Shaping an antibody Fv against an ABM domain protein

The target is an ABM domain-containing protein from Bacteroidota, and the sequence used here may be just one domain of it.

Target: MINVIVTYTVNPGFVPSNKANIQKFLEDFKKLDPSTFEYKVFVKEDGVTFVHYSNYSNEEVQHEVLNVPSFKEFQKLRDESGLNGSHKVEFLQSIL

The site spans helices, strands and a loop. The helices supply acidic residues such as Glu59, Glu60, Asp79 and Glu80, along with His63. The strands offer hydrophobic side chains, including Val4, Val6, Val89 and Phe91, and the loop runs from Gly82 to His87.

Starting antibody: VH: EVQLQESGPGLVKPGGSLSLSCAASGFTFKFADISWVRQTPERGLEWVAYIDDEGDTKYAPSTVKGRFTVSRDNAKNTLYLQMNSLTSEDTAVYYCAADRGYYKGYFFYWGQGTLVTVSS VL: DIQMTQSPASLSASVGDRVTITCRASENIKYRLAWYQQKPGKSPKLLVYNAQFLIEGVPSRFSGSGSGTDFSLTISSLQPEDFATYYCQHVYTPPYTFGSGTKLEIK

Backbone model:
């Protein structure tokens, strides 16, 4: 069981593109087995800070999800847009 | 825990060939991009080559000049570097280095290094 | 090939000092830059990824900044364990070249 939170802030002008890119990869994730992972995306009240929560049954599932082509394109475009030192990845343990 | 271990040191004459290996453990090797990086006191760190998780390779063209081949065996968790037509400029400590998941392209894991000496 | 020009080549400083090391890329690499620390006889350790993000466990006195062609690594209050050689590296497009290094020595 792998639990991950990714947090980042984008420049305001990139927000519409970031949302569109996220919608595309979330649509493509529907082609995968939904019983093996969960992926949710939120934006904070500031409208520019995004929080991605995900969990995966194992590393094989995680690798499959993260290598969906639209997800890889999203990552490339987000990173190129400039994140001003805001990108953070946290690996979490379940308390149950 | 995570380990990357390069093959032992090598001595070879100019024009010769040498094959290096790097044994990996403690992480899912088949999911990582893995690189060869070398170091000399005069030139510092030099990126040599990598092979990604799909088997695609890239080389530092002015450093390698078509003489080196990188490969991986995911069943054995091992990275290889075949070096041919060696010159004294190839004398260096050679490291294998790997990325980690969300740090794609960034060398989070490093081996301890192995000395390659090209000398007559 | 993208050249990475790192300066200074060496630096002497005292514990408690604020130090800044710079790195310049010959082309726009956006934010695709790493900083490494290497102590004598040891392998490099990744400190900063994507120009500005600290690796987990790296002390907060370290900070990376910059984008495009000009980058810096700052240590806000130098500690005895920070005396090492520091390297920048771009990871924008192969070959992923390193800077020549900055040796940070105790004064």
């Amino acid at each position: 069981m792998i639990n991950v939170i990714v947090t980042y802030t984008v420049n305001p002008g990139f927000v519409p593109s970031n949302k569109a890119n996220i919608q595309k990869f979330l649509e493509d994730f529907k082609k995968l087995d939904p019983s093996t992972f969960e992926y949710k995306v939120f934006v904070k009240e500031d409208g520019v800070t995004f929080v991605h929560y995900s969990n995966y049954s194992n590393e094989e599932v995680q690798h499959e999800v993260l290598n969906v082509p639209s997800f890889k394109e999203f990552q490339k475009l987000r990173d190129e847009s400039g994140l001003n030192g805001s990108h953070k990845v946290e690996f979490l343990q379940s308390i149950l | 825990e995570v380990q990357l271990q390069e093959s032992g040191p090598g001595l070879v004459k100019p024009g010769g060939s040498l094959s290096l290996s790097c044994a990996a453990s403690g992480f899912t090797f088949k999911f990582a991009d893995i690189s060869w990086v070398r170091q000399t006191p005069e030139r510092g760190l030099e990126w040599v080559a990598y092979i990604d998780d799909e088997g695609d390779t890239k080389y530092a063209p002015s450093t390698v000049k078509g003489r080196f081949t990188v490969s991986r065996d995911n069943a054995k968790n091992t990275l290889y570097l075949q070096m041919n037509s060696l010159t004294s400029e190839d004398t260096a400590v050679y490291y294998c280095a790997a990325d980690r998941g969300y740090y794609k392209g960034y060398f989070f894991y490093w081996g301890q290094g192995t000395l390659v000496t090209v000398s007559s | 090939d993208i050249q990475m020009t790192q300066s200074p080549a060496s630096l002497s400083a005292s514990v408690g000092d604020r130090v800044t090391i710079t790195c310049r890329a010959s082309e726009n690499i956006k934010y695709r830059l790493a900083w490494y620390q290497q102590k004598p006889g040891k392998s490099p350790k990744l400190l900063v990824y994507n120009a500005q993000f600290l690796i987990e466990g790296v002390p907060s006195r370290f900070s990376g900044s910059g984008s495009g062609t000009d980058f810096s690594l700052t240590i806000s209050s130098l500690q005895p364990e920070d005396f090492a050689t520091y390297y920048c590296q771009h990871v924008y497009t192969p070959p992923y070249t390193f800077g020549s290094g900055t040796k940070l020595e105790i004064k």

All structures and binding effects here are predicted by computer, and none is measured in a laboratory. Each chain is numbered sequentially. Antibody residues are marked VH or VL, and unmarked residues belong to the target. Each variant is compared with the parent, the best design so far. At the outset, the model cannot place the antibody on the target with confidence.

1. What happens when VL tyrosine 31 goes to isoleucine, VL tyrosine 49 to isoleucine and VL asparagine 50 to alanine? Result: The combination is predicted to be deleterious. It strips hydrogen-bonding groups from CDR-L1, the framework and CDR-L2, but neither design docks reliably, so no particular contact can be blamed.

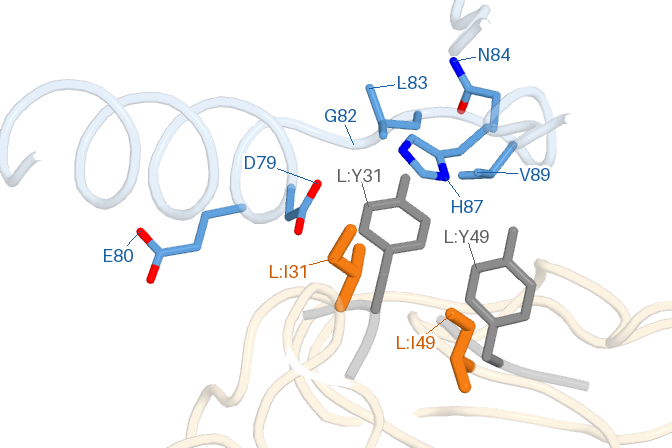
VL tyrosines 31 and 49 to isoleucine, near Asp79, Glu80 and His87, with old side chains gray, new ones orange and target residues blue. In every panel, a dashed line is a polar contact in that particular model; the text counts only contacts that most of the models share.

2. How does the antibody fare with VH lysine 30 to asparagine and VL glutamine 52 to leucine? Result: This pair is predicted to be harmful. CDR-H1 gives up a positive charge and CDR-L2 a polar amide. The binding position remains uncertain, and so does the cause.

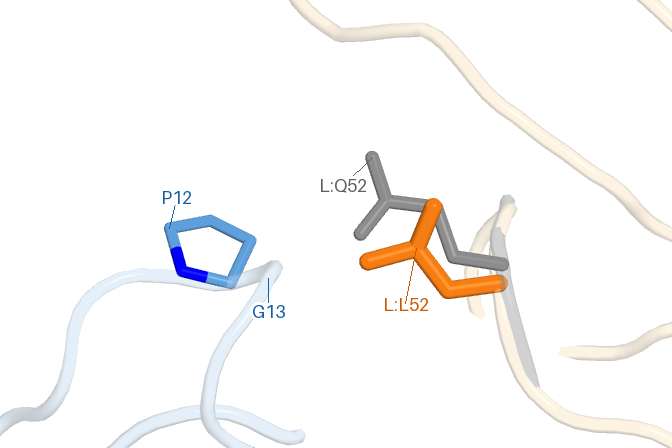
VL glutamine 52 to leucine, with Pro12 and Gly13, and the old binder laid onto the new pose.

3. What about VH phenylalanine 31 to tyrosine, VH glutamate 54 to arginine and VL tyrosine 49 to histidine? Result: The predicted effect is deleterious. Reversing a charge in CDR-H2 might seem to suit an acidic site, but these replacements together yield no dependable interface.

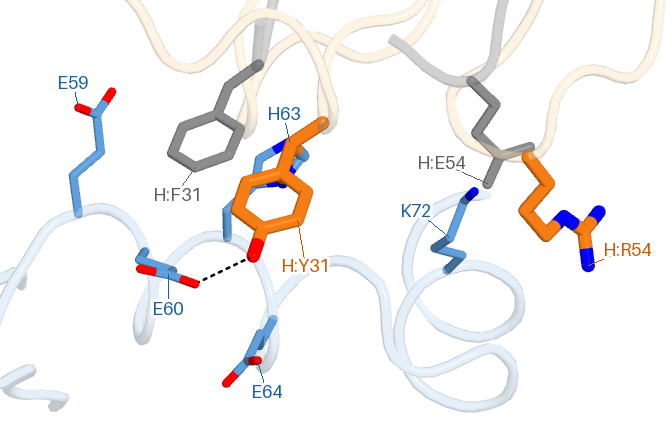
VH phenylalanine 31 to tyrosine and VH glutamate 54 to arginine, with Glu60, His63 and Glu64.

4. What does VH phenylalanine 31 to tryptophan do alone? Result: The larger ring is predicted to be harmful. Extra aromatic surface in CDR-H1 does not settle the antibody into place, and there are no trustworthy contacts to say why.

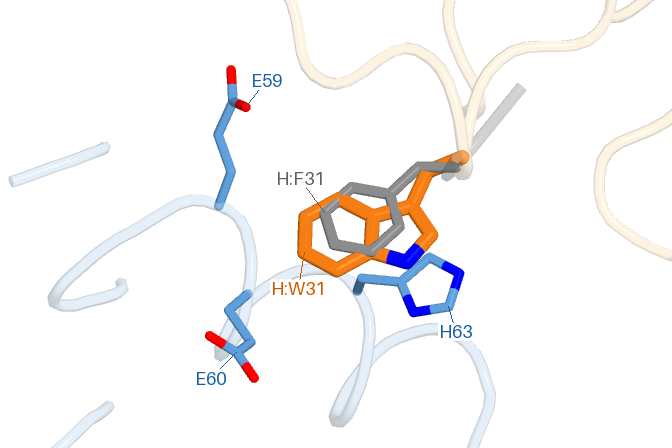
VH phenylalanine 31 to tryptophan, with Glu59, Glu60 and His63.

5. What if VH phenylalanine 31 to tryptophan comes with VH lysine 30 to leucine and VL phenylalanine 53 to valine? Result: This variant is predicted to be deleterious. CDR-H1 becomes more hydrophobic and CDR-L2 loses a ring, while the docking stays unresolved.

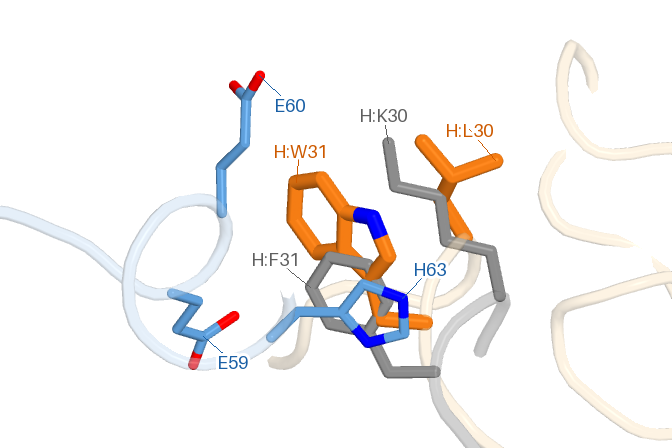
VH phenylalanine 31 to tryptophan and VH lysine 30 to leucine, with Glu59, Glu60 and His63.

6. What follows from VH phenylalanine 31 to leucine, VH tyrosine 102 to lysine and VH tyrosine 103 to histidine? Result: Together they are predicted to be harmful. Large aromatic side chains leave CDR-H1 and CDR-H3, with no credible complex to show which loss matters. The starting design remains the parent.

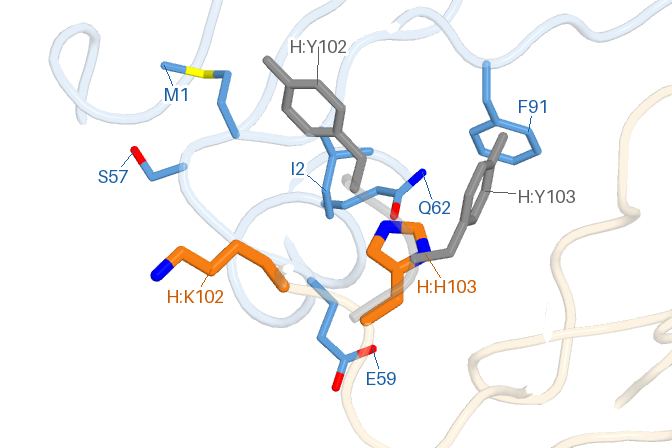
VH tyrosine 102 to lysine and VH tyrosine 103 to histidine, with Glu59, Gln62 and Phe91, and the old binder laid onto the new pose.

7. What is the effect of VH aspartate 53 to glutamate? Result: The replacement is predicted to be beneficial. The antibody now takes up a confident position, with VH Glu53 in CDR-H2 hydrogen-bonding to His63. Glutamate has the same charge as aspartate but is one methylene longer, so reach is a plausible explanation. This variant becomes the parent.

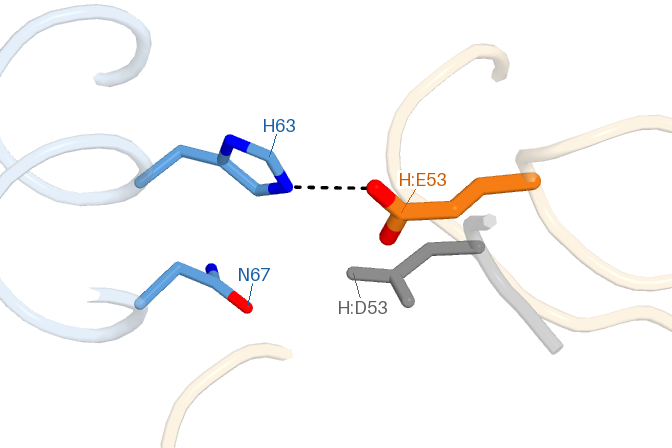
VH aspartate 53 to glutamate, with His63 and Asn67.

8. How do VH lysine 30 to arginine, VH phenylalanine 31 to valine and VL tyrosine 31 to threonine work together? Result: They are predicted to be strongly deleterious. In the parent, VH Lys30 forms a salt bridge with Glu60, VH Phe31 rests against Glu60 and His63, and VL Tyr31 lies against Glu80. The variant no longer docks reliably. Arginine keeps the charge, so the missing rings are the likelier culprits, though this variant cannot separate them.

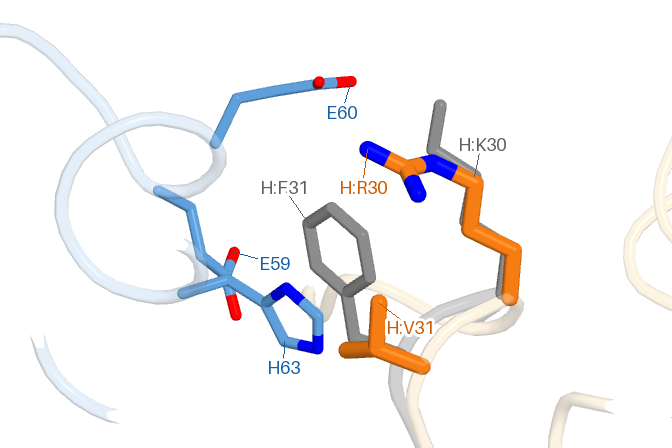
VH phenylalanine 31 to valine and VH lysine 30 to arginine, with Glu59, Glu60 and His63, and the variant laid onto the earlier design's pose.

9. What comes of VL tyrosine 49 to serine? Result: The change is predicted to be neutral. The framework tyrosine hydrogen-bonds to His87, whereas the short serine makes no lasting contact. VH Tyr102 also loses its hydrogen bond to Tyr56, and VL Gln52 its packing against Gly85. These contacts appear dispensable here, but with nothing gained the parent stays.

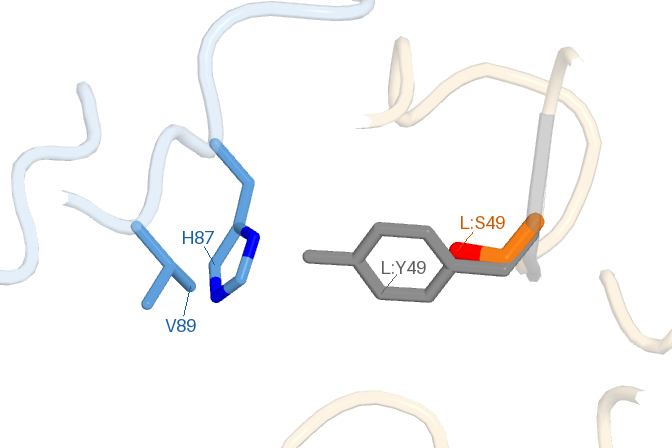
VL tyrosine 49 to serine, with His87 and Val89.

10. How does VH phenylalanine 31 to leucine fare by itself? Result: It is predicted to be very harmful. The packing against Glu60 and His63 gives way to an uncertain binding position. Leucine is also hydrophobic, so this spot probably needs the flat shape of a ring. Since tryptophan fares poorly in the starting design, size may matter too.

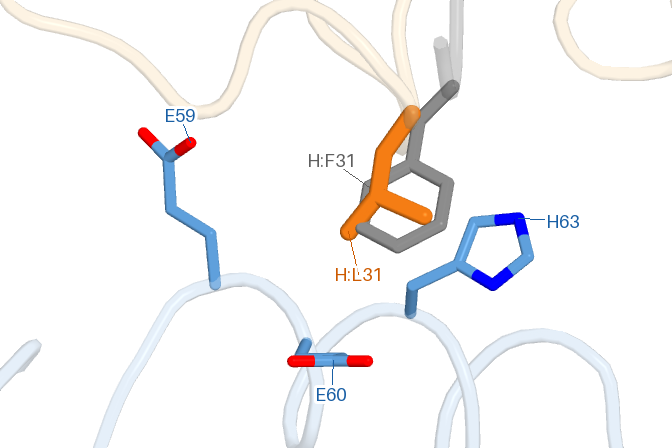
VH phenylalanine 31 to leucine, with Glu59, Glu60 and His63.

11. And VL tyrosine 49 to phenylalanine? Result: The prediction is strongly deleterious. Removing the hydroxyl rules out the side chain's hydrogen bond to His87, and the model loses confidence in the whole complex. Yet serine gives up that bond harmlessly, so its loss cannot be the full explanation. Perhaps a bulky group with no polar tip suits this spot poorly, but the contacts do not settle it.

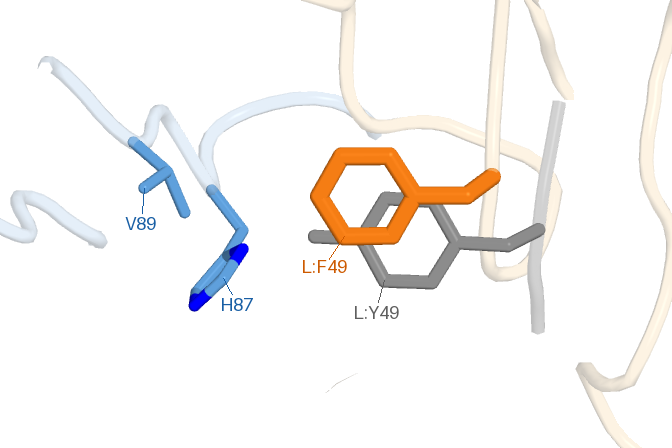
VL tyrosine 49 to phenylalanine, with His87 and Val89.

12. What do VH isoleucine 34 to methionine and VL phenylalanine 53 to asparagine do? Result: The pair is predicted to be highly beneficial. VL Asn53 gives up the old ring's contact with Leu83, stays against Gly85 and His87, and adds a hydrogen bond to the His87 backbone. VL Tyr49 now packs against His87 and bonds to its backbone too. VH Tyr102 switches its hydrogen bond from Tyr56 to Gln62, and VL Gln52 stops packing against Gly85. An amide plausibly suits the loop's exposed backbone better than a phenyl ring does. VH position 34 makes no steady target contact in either design but could help shape CDR-H1, so credit cannot be assigned. Both replacements are carried forward.

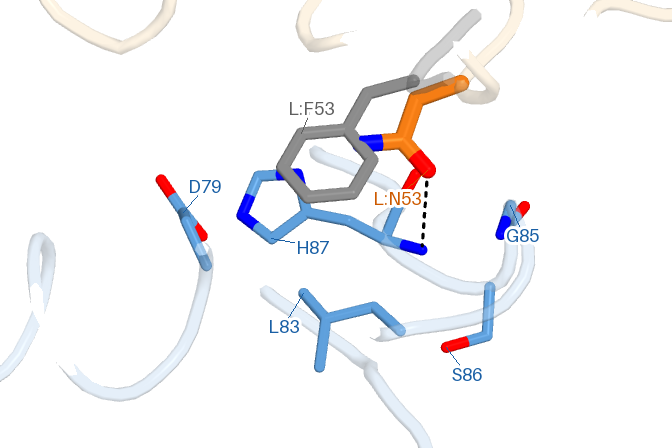
VL phenylalanine 53 to asparagine, with Leu83, Gly85 and His87.

13. What happens with VH lysine 30 to arginine, VH glycine 101 to proline and VH phenylalanine 107 to leucine? Result: This set is predicted to be helpful. VH Arg30 preserves the salt bridge with Glu60. VH Pro101 only grazes Gln62, Leu66 and Phe91, and VH position 107 has no steady target contact before or after. Elsewhere, VH Thr28 gains packing and a backbone hydrogen bond with Glu59 as VH Phe31 leaves that residue, and VH Tyr102 regains its bond to Tyr56. Proline may stiffen CDR-H3 in a useful shape, though no replacement is tested alone. All three enter the new parent.

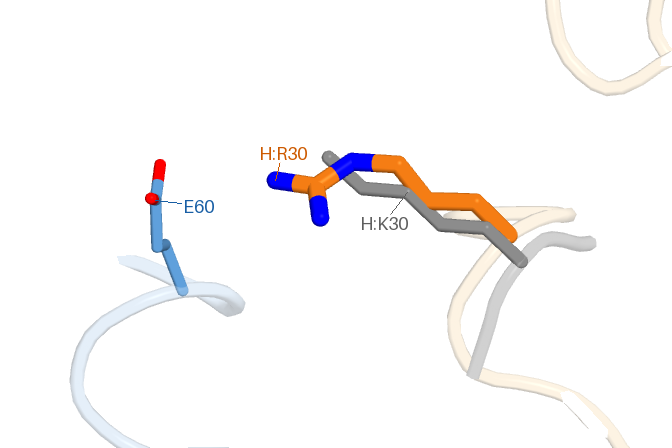
VH lysine 30 to arginine, with Glu60.

14. What is the effect of VL glutamate 56 to tyrosine? Result: It is predicted to be neutral. The replacement removes a negative charge close to Glu90, and the new ring just brushes Val89. However, VH Thr28 loses its packing and backbone bond with Glu59, and VL Asn50 trades its hydrogen bond to Asp79 for simple packing. These losses may offset any relief from repulsion, and the parent is kept.

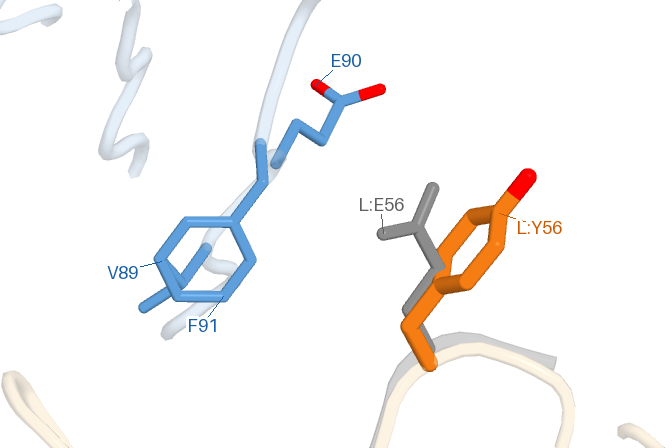
VL glutamate 56 to tyrosine, with Val89, Glu90 and Phe91.

15. What about VH threonine 28 to lysine with VL isoleucine 29 to valine? Result: The pair is predicted to be harmless, with no real gain. VH Lys28 still packs against Glu59 but loses threonine's hydrogen bonds and forms no salt bridge, despite its opposite charge. VL position 29 makes no lasting target contact either way. VH Phe31 returns to Glu59, while VH Tyr102 loses its bond to Tyr56. The parent stands.

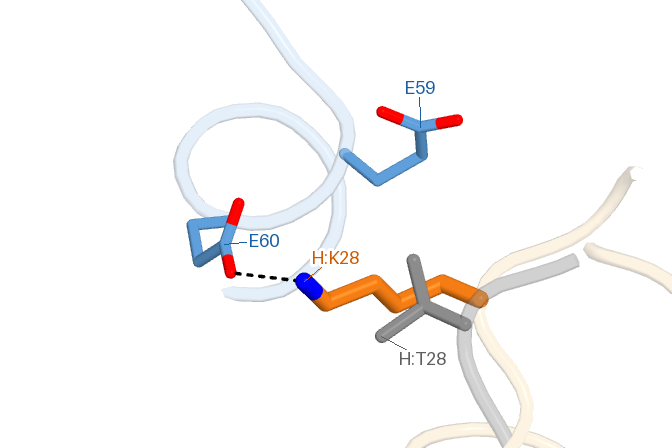
VH threonine 28 to lysine, with Glu59 and Glu60.

The best design is variant 13, which is predicted to be far better than the start and has a confidently modelled interface. It carries VH Arg30, Met34, Glu53, Pro101 and Leu107, plus VL Asn53.

Final antibody: VH: EVQLQESGPGLVKPGGSLSLSCAASGFTFRFADMSWVRQTPERGLEWVAYIDEEGDTKYAPSTVKGRFTVSRDNAKNTLYLQMNSLTSEDTAVYYCAADRPYYKGYLFYWGQGTLVTVSS VL: DIQMTQSPASLSASVGDRVTITCRASENIKYRLAWYQQKPGKSPKLLVYNAQNLIEGVPSRFSGSGSGTDFSLTISSLQPEDFATYYCQHVYTPPYTFGSGTKLEIK

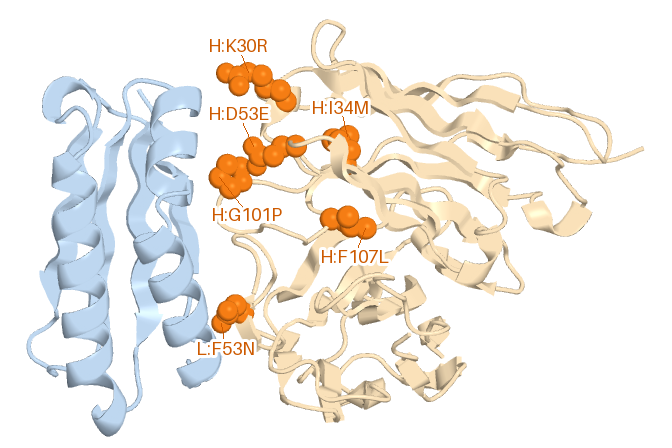
The whole final complex, with the target pale blue, the binder pale orange and side chains that differ from the start as orange spheres.

So what does this target want? Around Glu60 and His63, the predictions favor a positive side chain at VH 30, phenylalanine at VH 31 and the reach of glutamate at VH 53. On the hydrophobic patch, they place VH Tyr102 against Val4, Val6, Leu66, Val89 and Phe91, with VH Tyr103 and Arg100 alongside, although none of these is tested singly.

Along the target's loop, the best model uses polar groups that can bond to backbone: VL Tyr49 and Asn53 at His87, and VL Gln52 at Gly85. VL Asn50 bonds to Asp79, and VL Lys30 forms a salt bridge with Glu80.

The predictions argue against a small aliphatic residue or tryptophan at VH 31, and against phenylalanine at VL 49, where serine is tolerated. They also show no benefit from the charge changes tried at VL 56 and VH 28, so matching the target's charges is not enough by itself.